User: The target is the transcriptional regulator MraZ from Gammaproteobacteria.

Target sequence: MFRGISKASLDDRGRFAMPARFRDALKSRSDGKLVITIDRQDKCLLLYPDAEWTAVENRLEQLSNLRPAVRQLQRMLVGFATDVELDSNARVLIPPILRRYAEIDRTVMVMGQPNKLELWSEDVLNAEMPLWRSQGNEAFESLKELAEVQLADIRL

Starting minibinder: MSEYTRLLAESVEVLRIERREGRRDLFEEELRSAQHFVSGMRPFLGHDPDFQRAERELEEVAAQ

A model of the two together, with the target as the first chain:
């Protein structure tokens, strides 16, 4: 389980030091072997421990047999997927073409998710966070309206 | 032109600059990244004339 957001600097080669809060979990889950790919919905990169990536690949294969849209998602995620690993100094290289996709230059924001890390441009993340807050408020107000109609005692 | 073909074309231009400037370590990293990208995307974009052109340009810069 990865939680929180940390800021890291990239060196001239495009490597960043994995924030300390994530290092032990990455070593224990995959011995520092990772897979990086793009996210289709957001302009960020997804960084999975190798074992978690295998689980994602297997689930996508199972679902893609039932749904053509999932097959296209599977092909996209796998097509961009690149093996990377923590080096002896706990650094990870972000492949240059993927850095360009995500607009990552000198700074990377490393965001924890249940089974992966997300890598964001600081500028892109800062631009997106206000939109997420606004969208969440609208969704929350819609849920309150539904609860008030059906269950007046529910407090959110 | 698809966003992915544009990324490849940009990578080729970066490779030309890095070769001209003698930045061998950066050139090698960019080339490896672009070649892996091409390998992964060819099943989806291999028929696209713009992608084919960018792939040929990558091969040319790699051979120099």
């Amino acid at each position: 389980m990865f939680r929180g957001i940390s800021k890291a600097s990239l060196d001239d080669r495009g490597r960043f030091a994995m924030p300390a809060r994530f290092r032990d979990a990455l070593k224990s889950r995959s011995d520092g072997k990772l897979v990086i790919t793009i996210d289709r919905q957001d302009k960020c990169l997804l960084l999975y421990p190798d074992a978690e990536w295998t689980a994602v690949e297997n689930r996508l294969e199972q679902l893609s047999n039932l749904r053509p849209a999932v097959r296209q998602l599977q092909r996209m995620l796998v097509g961009f997927a690149t093996d990377v690993e923590l080096d002896s100094n706990a650094r990870v290289l972000i492949p240059p073409i993927l850095r360009r996709y995500a607009e990552i230059d000198r700074t990377v924001m490393v965001m924890g998710q249940p089974n992966k890390l997300e890598l964001w441009s600081e500028d892109v993340l800062n631009a997106e966070m206000p939109l997420w807050r606004s969208q969440g408020n609208e969704a929350f107000e819609s849920l309150k309206e539904l609860a008030e109609v059906q269950l007046a005692d529910i407090r959110l | 032109m698809s966003e992915y073909t544009r990324l490849l074309a940009e990578s080729v231009e970066v490779l030309r600059i890095e070769r001209r400037e003698g930045r061998r370590d950066l050139f090698e990293e960019e080339l490896r990244s672009a070649q892996h990208f091409v390998s992964g995307m060819r099943p989806f974009l291999g028929h696209d004339p713009d992608f084919q052109r960018a792939e040929r340009e990558l091969e040319e810069v790699a051979a120099q």

Model: All structures and binding outcomes discussed here are computed predictions, not measurements.

User: The first step makes two binder mutations, S11D and G40T. S11, on helix 1, grazes target I97 and R100, while G40, on helix 2, grazes target G79. Should we expect a downgrade?

Model: Yes, a large predicted downgrade, and the starting design remains the incumbent. No reliable bound arrangement emerges. Both mutations enlarge small residues near the target, so crowding is plausible, but this step cannot separate them.

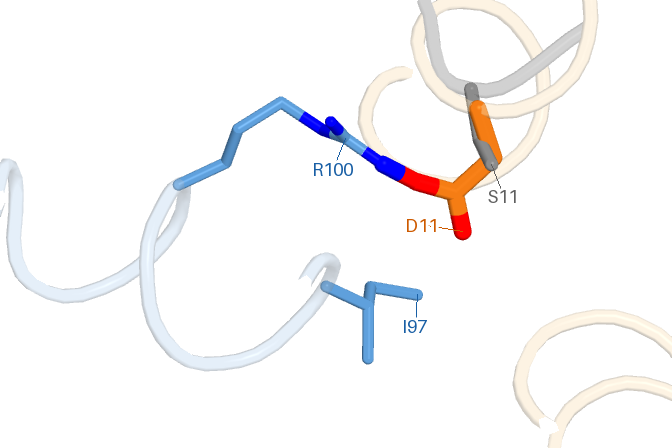
Binder S11D is shown with the old side chain in gray, the new one in orange, and target I97 and R100 in blue. Throughout, dashed lines are the polar contacts of just the one model drawn; the discussion ignores those that don't recur across predictions.

User: Binder L7 rests against target I97, R100 and Y101, and binder D25 against target R13. Could L7Q with D25W give a tighter predicted hold?

Model: No, a far looser hold is predicted, with no dependable placement of the binder. Glutamine may suit leucine's largely nonpolar surroundings poorly, or tryptophan may be too bulky.

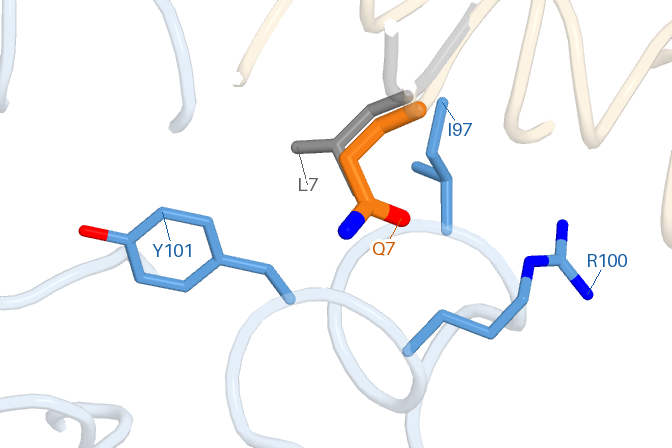
Binder L7Q is shown with target I97, R100 and Y101.

User: Would the modelled binder bind better or worse after D25Q alone, at that same contact with target R13?

Model: Neither, predicted binding is similar, so the mutation is not kept. Q25 still lies against target R13, which suggests that this contact does not need a negative charge.

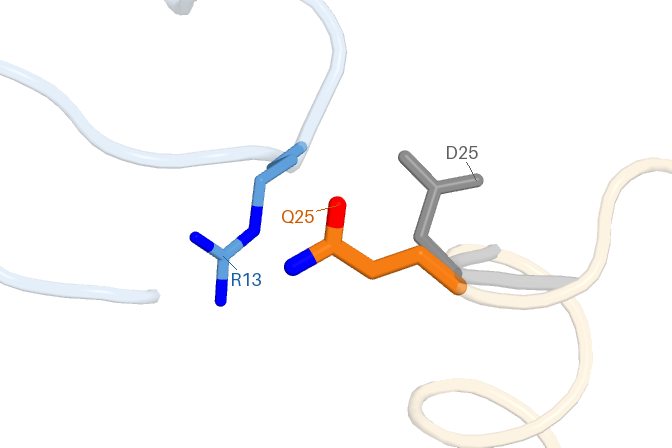
Binder D25Q is shown beside target R13.

User: Binder E30 forms a salt bridge with target R100, and binder M41 leans on target F80. Imagine a version differing only by E30P and M41N. How would its predicted affinity compare?

Model: Much lower affinity is predicted, and the complex has no trustworthy arrangement. Proline removes the charge and may distort helix 2, while polar asparagine may cover the aromatic ring poorly. Either could be responsible.

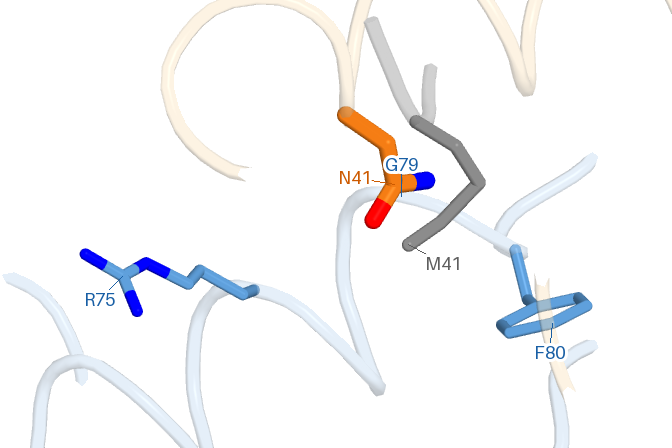
Binder M41N is shown with target R75, G79 and F80.

User: How should S11D alone rank against the incumbent, given the serine's light contact with target I97 and R100?

Model: Far below it in predicted binding, again without a reliable pose. S11D is thus damaging without G40T. Aspartate may be too large here, or costly to bury beside target I97, even with an arginine nearby.

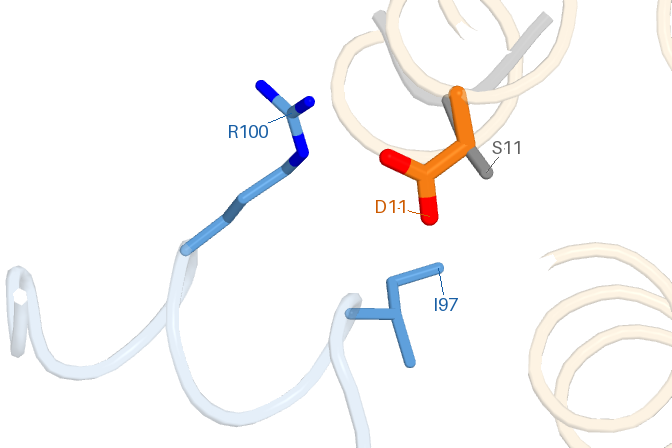
Binder S11D is shown with target I97 and R100.

User: D25A shortens the binder side chain lying against target R13. Does it disrupt the modelled association?

Model: No, predicted association is essentially unaffected, and the starting design stays. A25 only brushes target R13, so the aspartate's contact probably contributes little in this design.

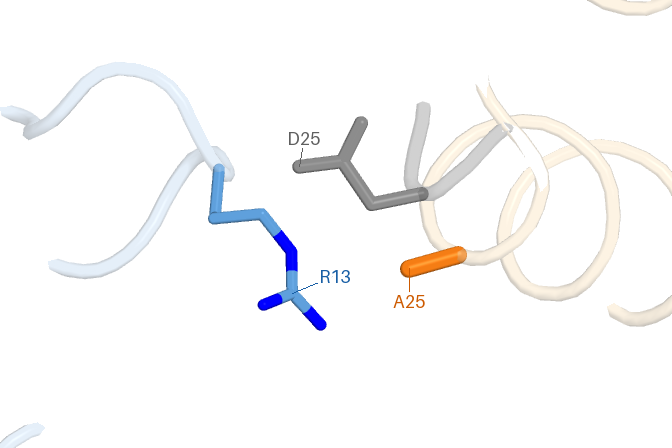
Binder D25A is shown beside target R13.

User: Binder E29, on helix 2, forms a salt bridge with target R13. Should E29D be considered a downgrade?

Model: No, it is a predicted upgrade and becomes the incumbent. D29 keeps the salt bridge, while binder L26 now settles against target R13 and binder S33 against target I97. Holding the same charge on a shorter side chain may let helix 2 sit closer.

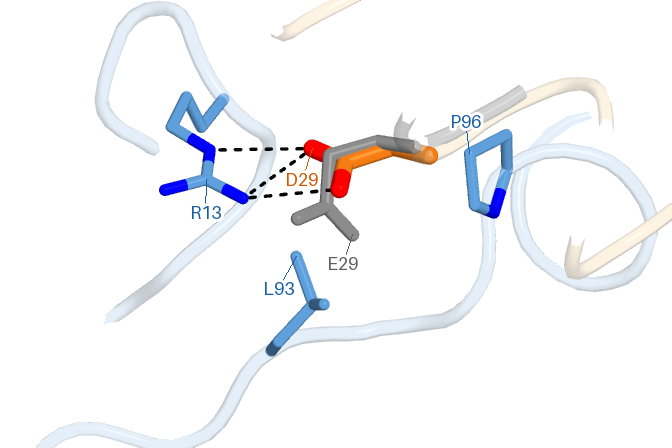
Binder E29D is shown with target R13, L93 and P96.

User: Binder M41 rests on target F80. Could M41Q tighten the new incumbent's predicted hold?

Model: No, the modelled hold stays similar, and methionine remains. Q41 also rests on target F80, perhaps because glutamine has a similar reach and can lay its methylene groups against the ring.

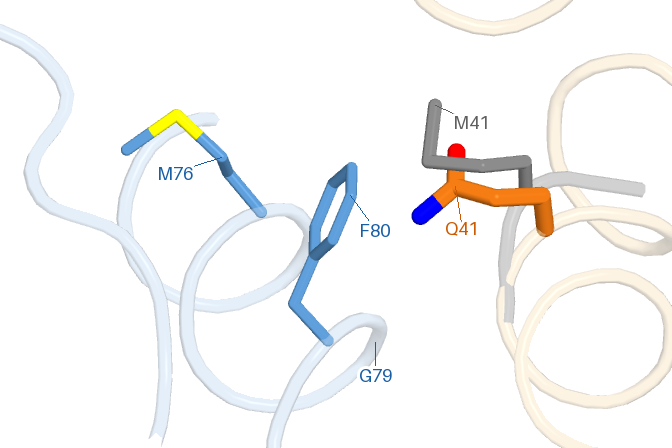
Binder M41Q is shown with target M76, G79 and F80.

User: Would binding be expected to improve or worsen with S11A, at the glancing contact with target I97 and R100, plus M41Q against target F80?

Model: Neither, it is predicted to be similar, and the pair is not kept. Both contacts persist much as before. Position 11 apparently can do without its hydroxyl when the side chain stays small.

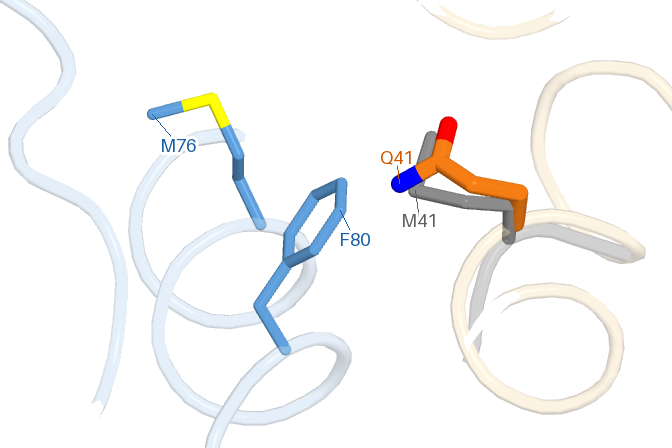
Binder M41Q is shown with target M76 and F80.

User: Imagine pairing M41Q, at target F80, with E55A, where the helix 3 glutamate makes no lasting target contact. How would predicted affinity compare?

Model: Computed affinity is comparable, so the incumbent stands. Q41 again meets target F80, and A55 has no lasting contact either, which probably explains why losing that charge matters little.

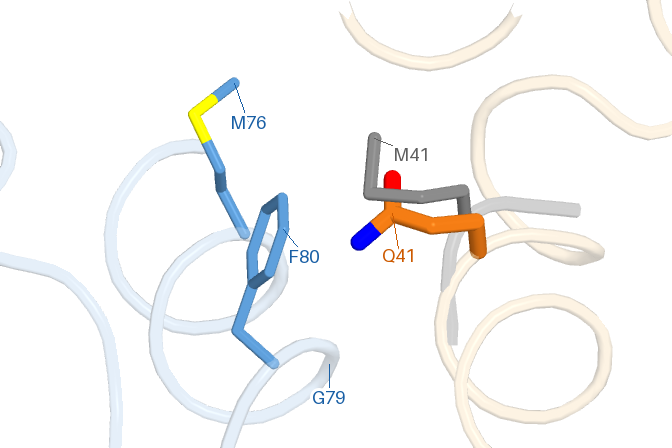
Binder M41Q is shown near target M76, G79 and F80.

User: S11L puts a larger, nonpolar side chain where serine skims target I97 and R100. How should it rank?

Model: Far below the incumbent in the predictions, with no convincing docked position. Alanine is tolerated, but both aspartate and leucine fare badly, so limited room is the likeliest explanation.

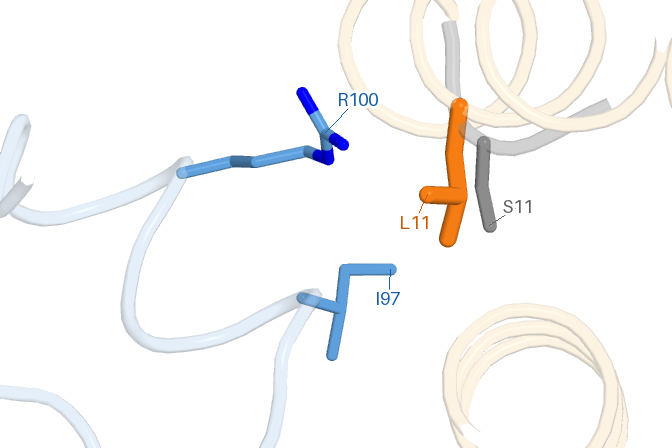
Binder S11L is shown with target I97 and R100.

User: In the incumbent, D25 only brushes target R13, and M41 lies on target F80. Does combining D25Q and M41Q disrupt the modelled association?

Model: No, association is predicted to improve, and both join E29D in the incumbent. Q41 keeps the contact with target F80, while Q25 and D29 now both nestle against target R13. M41Q alone is neutral in this background, so a snugger fit around the arginine may be the reason. However, D25Q is neutral in the starting design, and its benefit may depend on D29, Q41 or both.

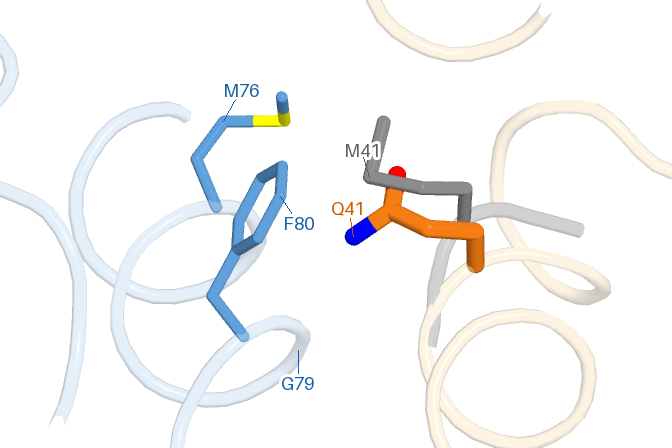
Binder M41Q is shown alongside target M76, G79 and F80.

User: Binder L7 sits against target I97, R100 and Y101, and binder E10 just reaches target R100. Should L7Y with E10K count as a downgrade?

Model: Yes, a large predicted downgrade. Y7 hydrogen-bonds to target K43 and retains target R100 and Y101, but loses I97. Binder K10 lies along target R100, and binder S11 gains a hydrogen bond to it. Lost nonpolar packing or repulsion between lysine and arginine may outweigh these additions.

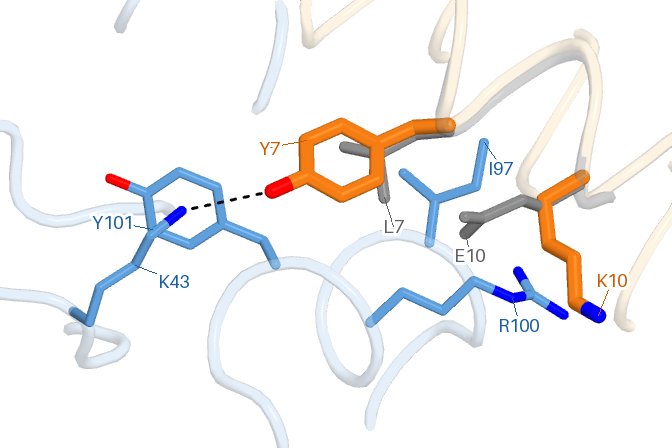
Binder L7Y and E10K are shown with target K43, I97, R100 and Y101.

User: Binder E13, on helix 1, has no persistent target contact, while Q41 rests on target F80. Could E13R with Q41A give a tighter predicted hold?

Model: Yes, the computed hold is tighter, and both enter the incumbent. The binder's new R13 makes no persistent contact either, and A41 still meets target F80. Binder F37 gains target L98, while binder H36 loses its packing against target T82 and its hydrogen bond to the target A81 backbone. Alanine may let helix 2 settle differently, or the charge reversal may act indirectly. Neither can be credited alone.

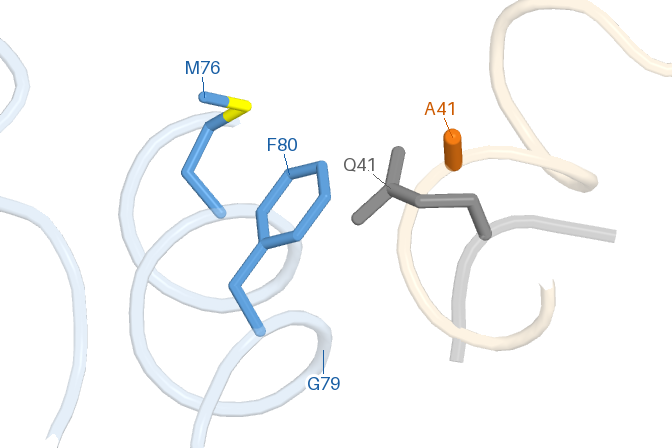
Binder Q41A is shown with target M76, G79 and F80.

User: Binder H36 now only skims target G79 and T82. Would predicted binding be better or worse after H36L?

Model: Neither, it is expected to be similar, so histidine stays. L36 skims the same residues, suggesting that this position now carries little of the interface.

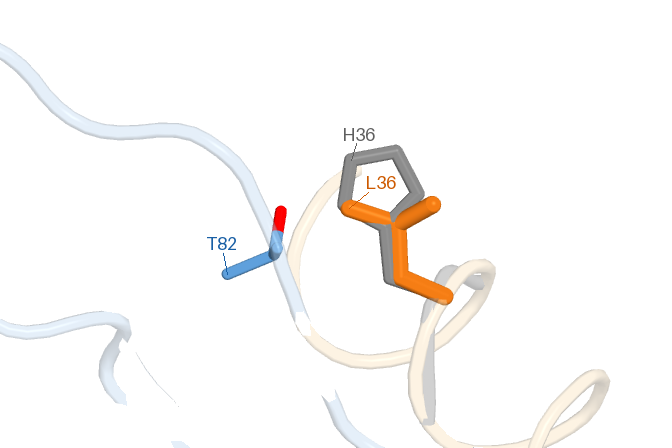
Binder H36L is shown beside target T82.

User: Binder E3 forms a salt bridge with target K43 and leans on target Y101. Binder D29 lies against target P96 and R13, pairing with the arginine's charge. Imagine a version with E3P and D29E. How would its predicted affinity compare?

Model: Modelled affinity is much lower. P3 has no stable target contact, and E29 keeps only the salt bridge. Binder H36 regains its bond to the target A81 backbone, but binder F37 loses target L98. Both the lost helix 1 anchor and the reversal of the helpful E29D could contribute.

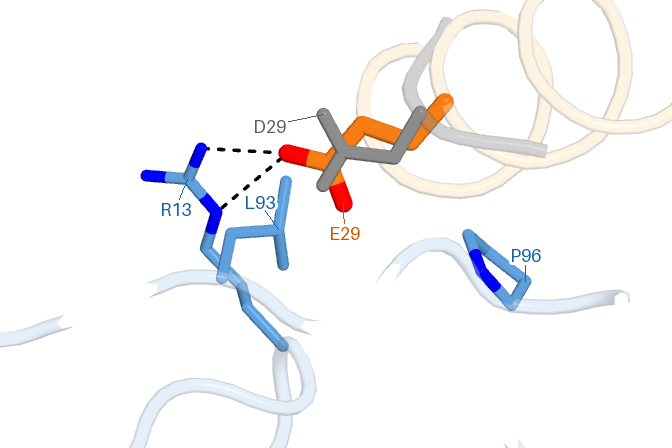
Binder D29E is shown with target R13, L93 and P96.

User: Binder G40 lightly touches target G79 and F80. Where should G40Y rank against the incumbent?

Model: Far below it in predicted binding. Y40 lies against target R75 and G79 and hydrogen-bonds to the R75 backbone. Binder S11 gains a hydrogen bond to target R100, and binder H36 bonds to the backbone of target G79 and A81. Yet binder S33, F37 and A41 lose their packing against target P95, L98 and F80, respectively. The bulky ring probably props helix 2 out of its close fit.

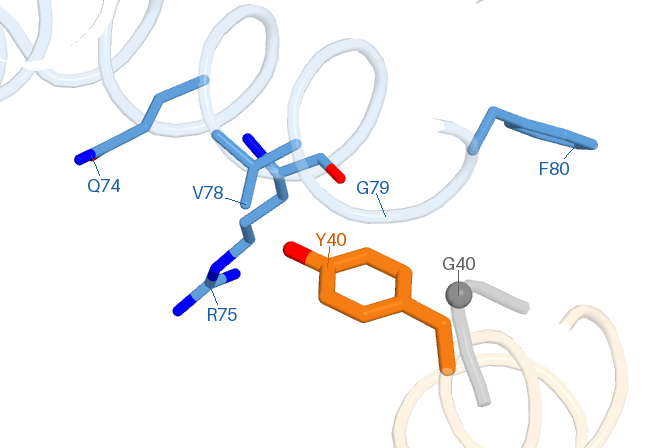
Binder G40Y is shown with target Q74, R75, V78, G79 and F80.

User: Which design comes out best overall?

Model: The incumbent carrying E13R, D25Q, E29D and M41A, which is predicted to bind far better than the start and has a confidently modelled interface.

Final sequence: MSEYTRLLAESVRVLRIERREGRRQLFEDELRSAQHFVSGARPFLGHDPDFQRAERELEEVAAQ

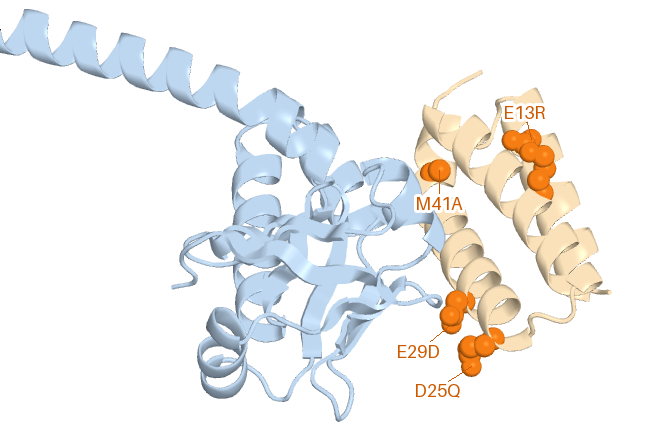
The whole final complex is shown with the target in pale blue, the binder in pale orange, and side chains that differ from the start as orange spheres.

User: What does this target want from a binder?

Model: The predictions favor close nonpolar packing flanked by salt bridges. Binder Y4, F37 and A41 cover target F80, with F37 also reaching target I97 and L98. Binder L7 lies against target I97, R100 and Y101, and binder F44 against target R75 and M76. The binder's small S33 fits against target P95, P96 and I97 and hydrogen-bonds to the I97 backbone. Y4, S33, F37 and F44 are never mutated, so their importance is inferred from contacts alone.

Acidic binder residues meet the target's positive charges: E3 pairs with K43, E30 with R100, and D29 with R13. Aspartate is favored over glutamate at position 29, with binder Q25 and L26 lying against the same arginine. Binder positions 25 and 41 each accept glutamine or alanine, and position 36 accepts leucine.

The predictions argue against residues larger than serine or alanine at binder position 11, and against a bulky ring in place of G40. Replacing L7, or putting proline at position 3 or 30, also looks risky, though that evidence comes only from paired mutations. Overall, the models favor preserving the close fit around target F80 and I97 over adding hydrogen bonds at its expense.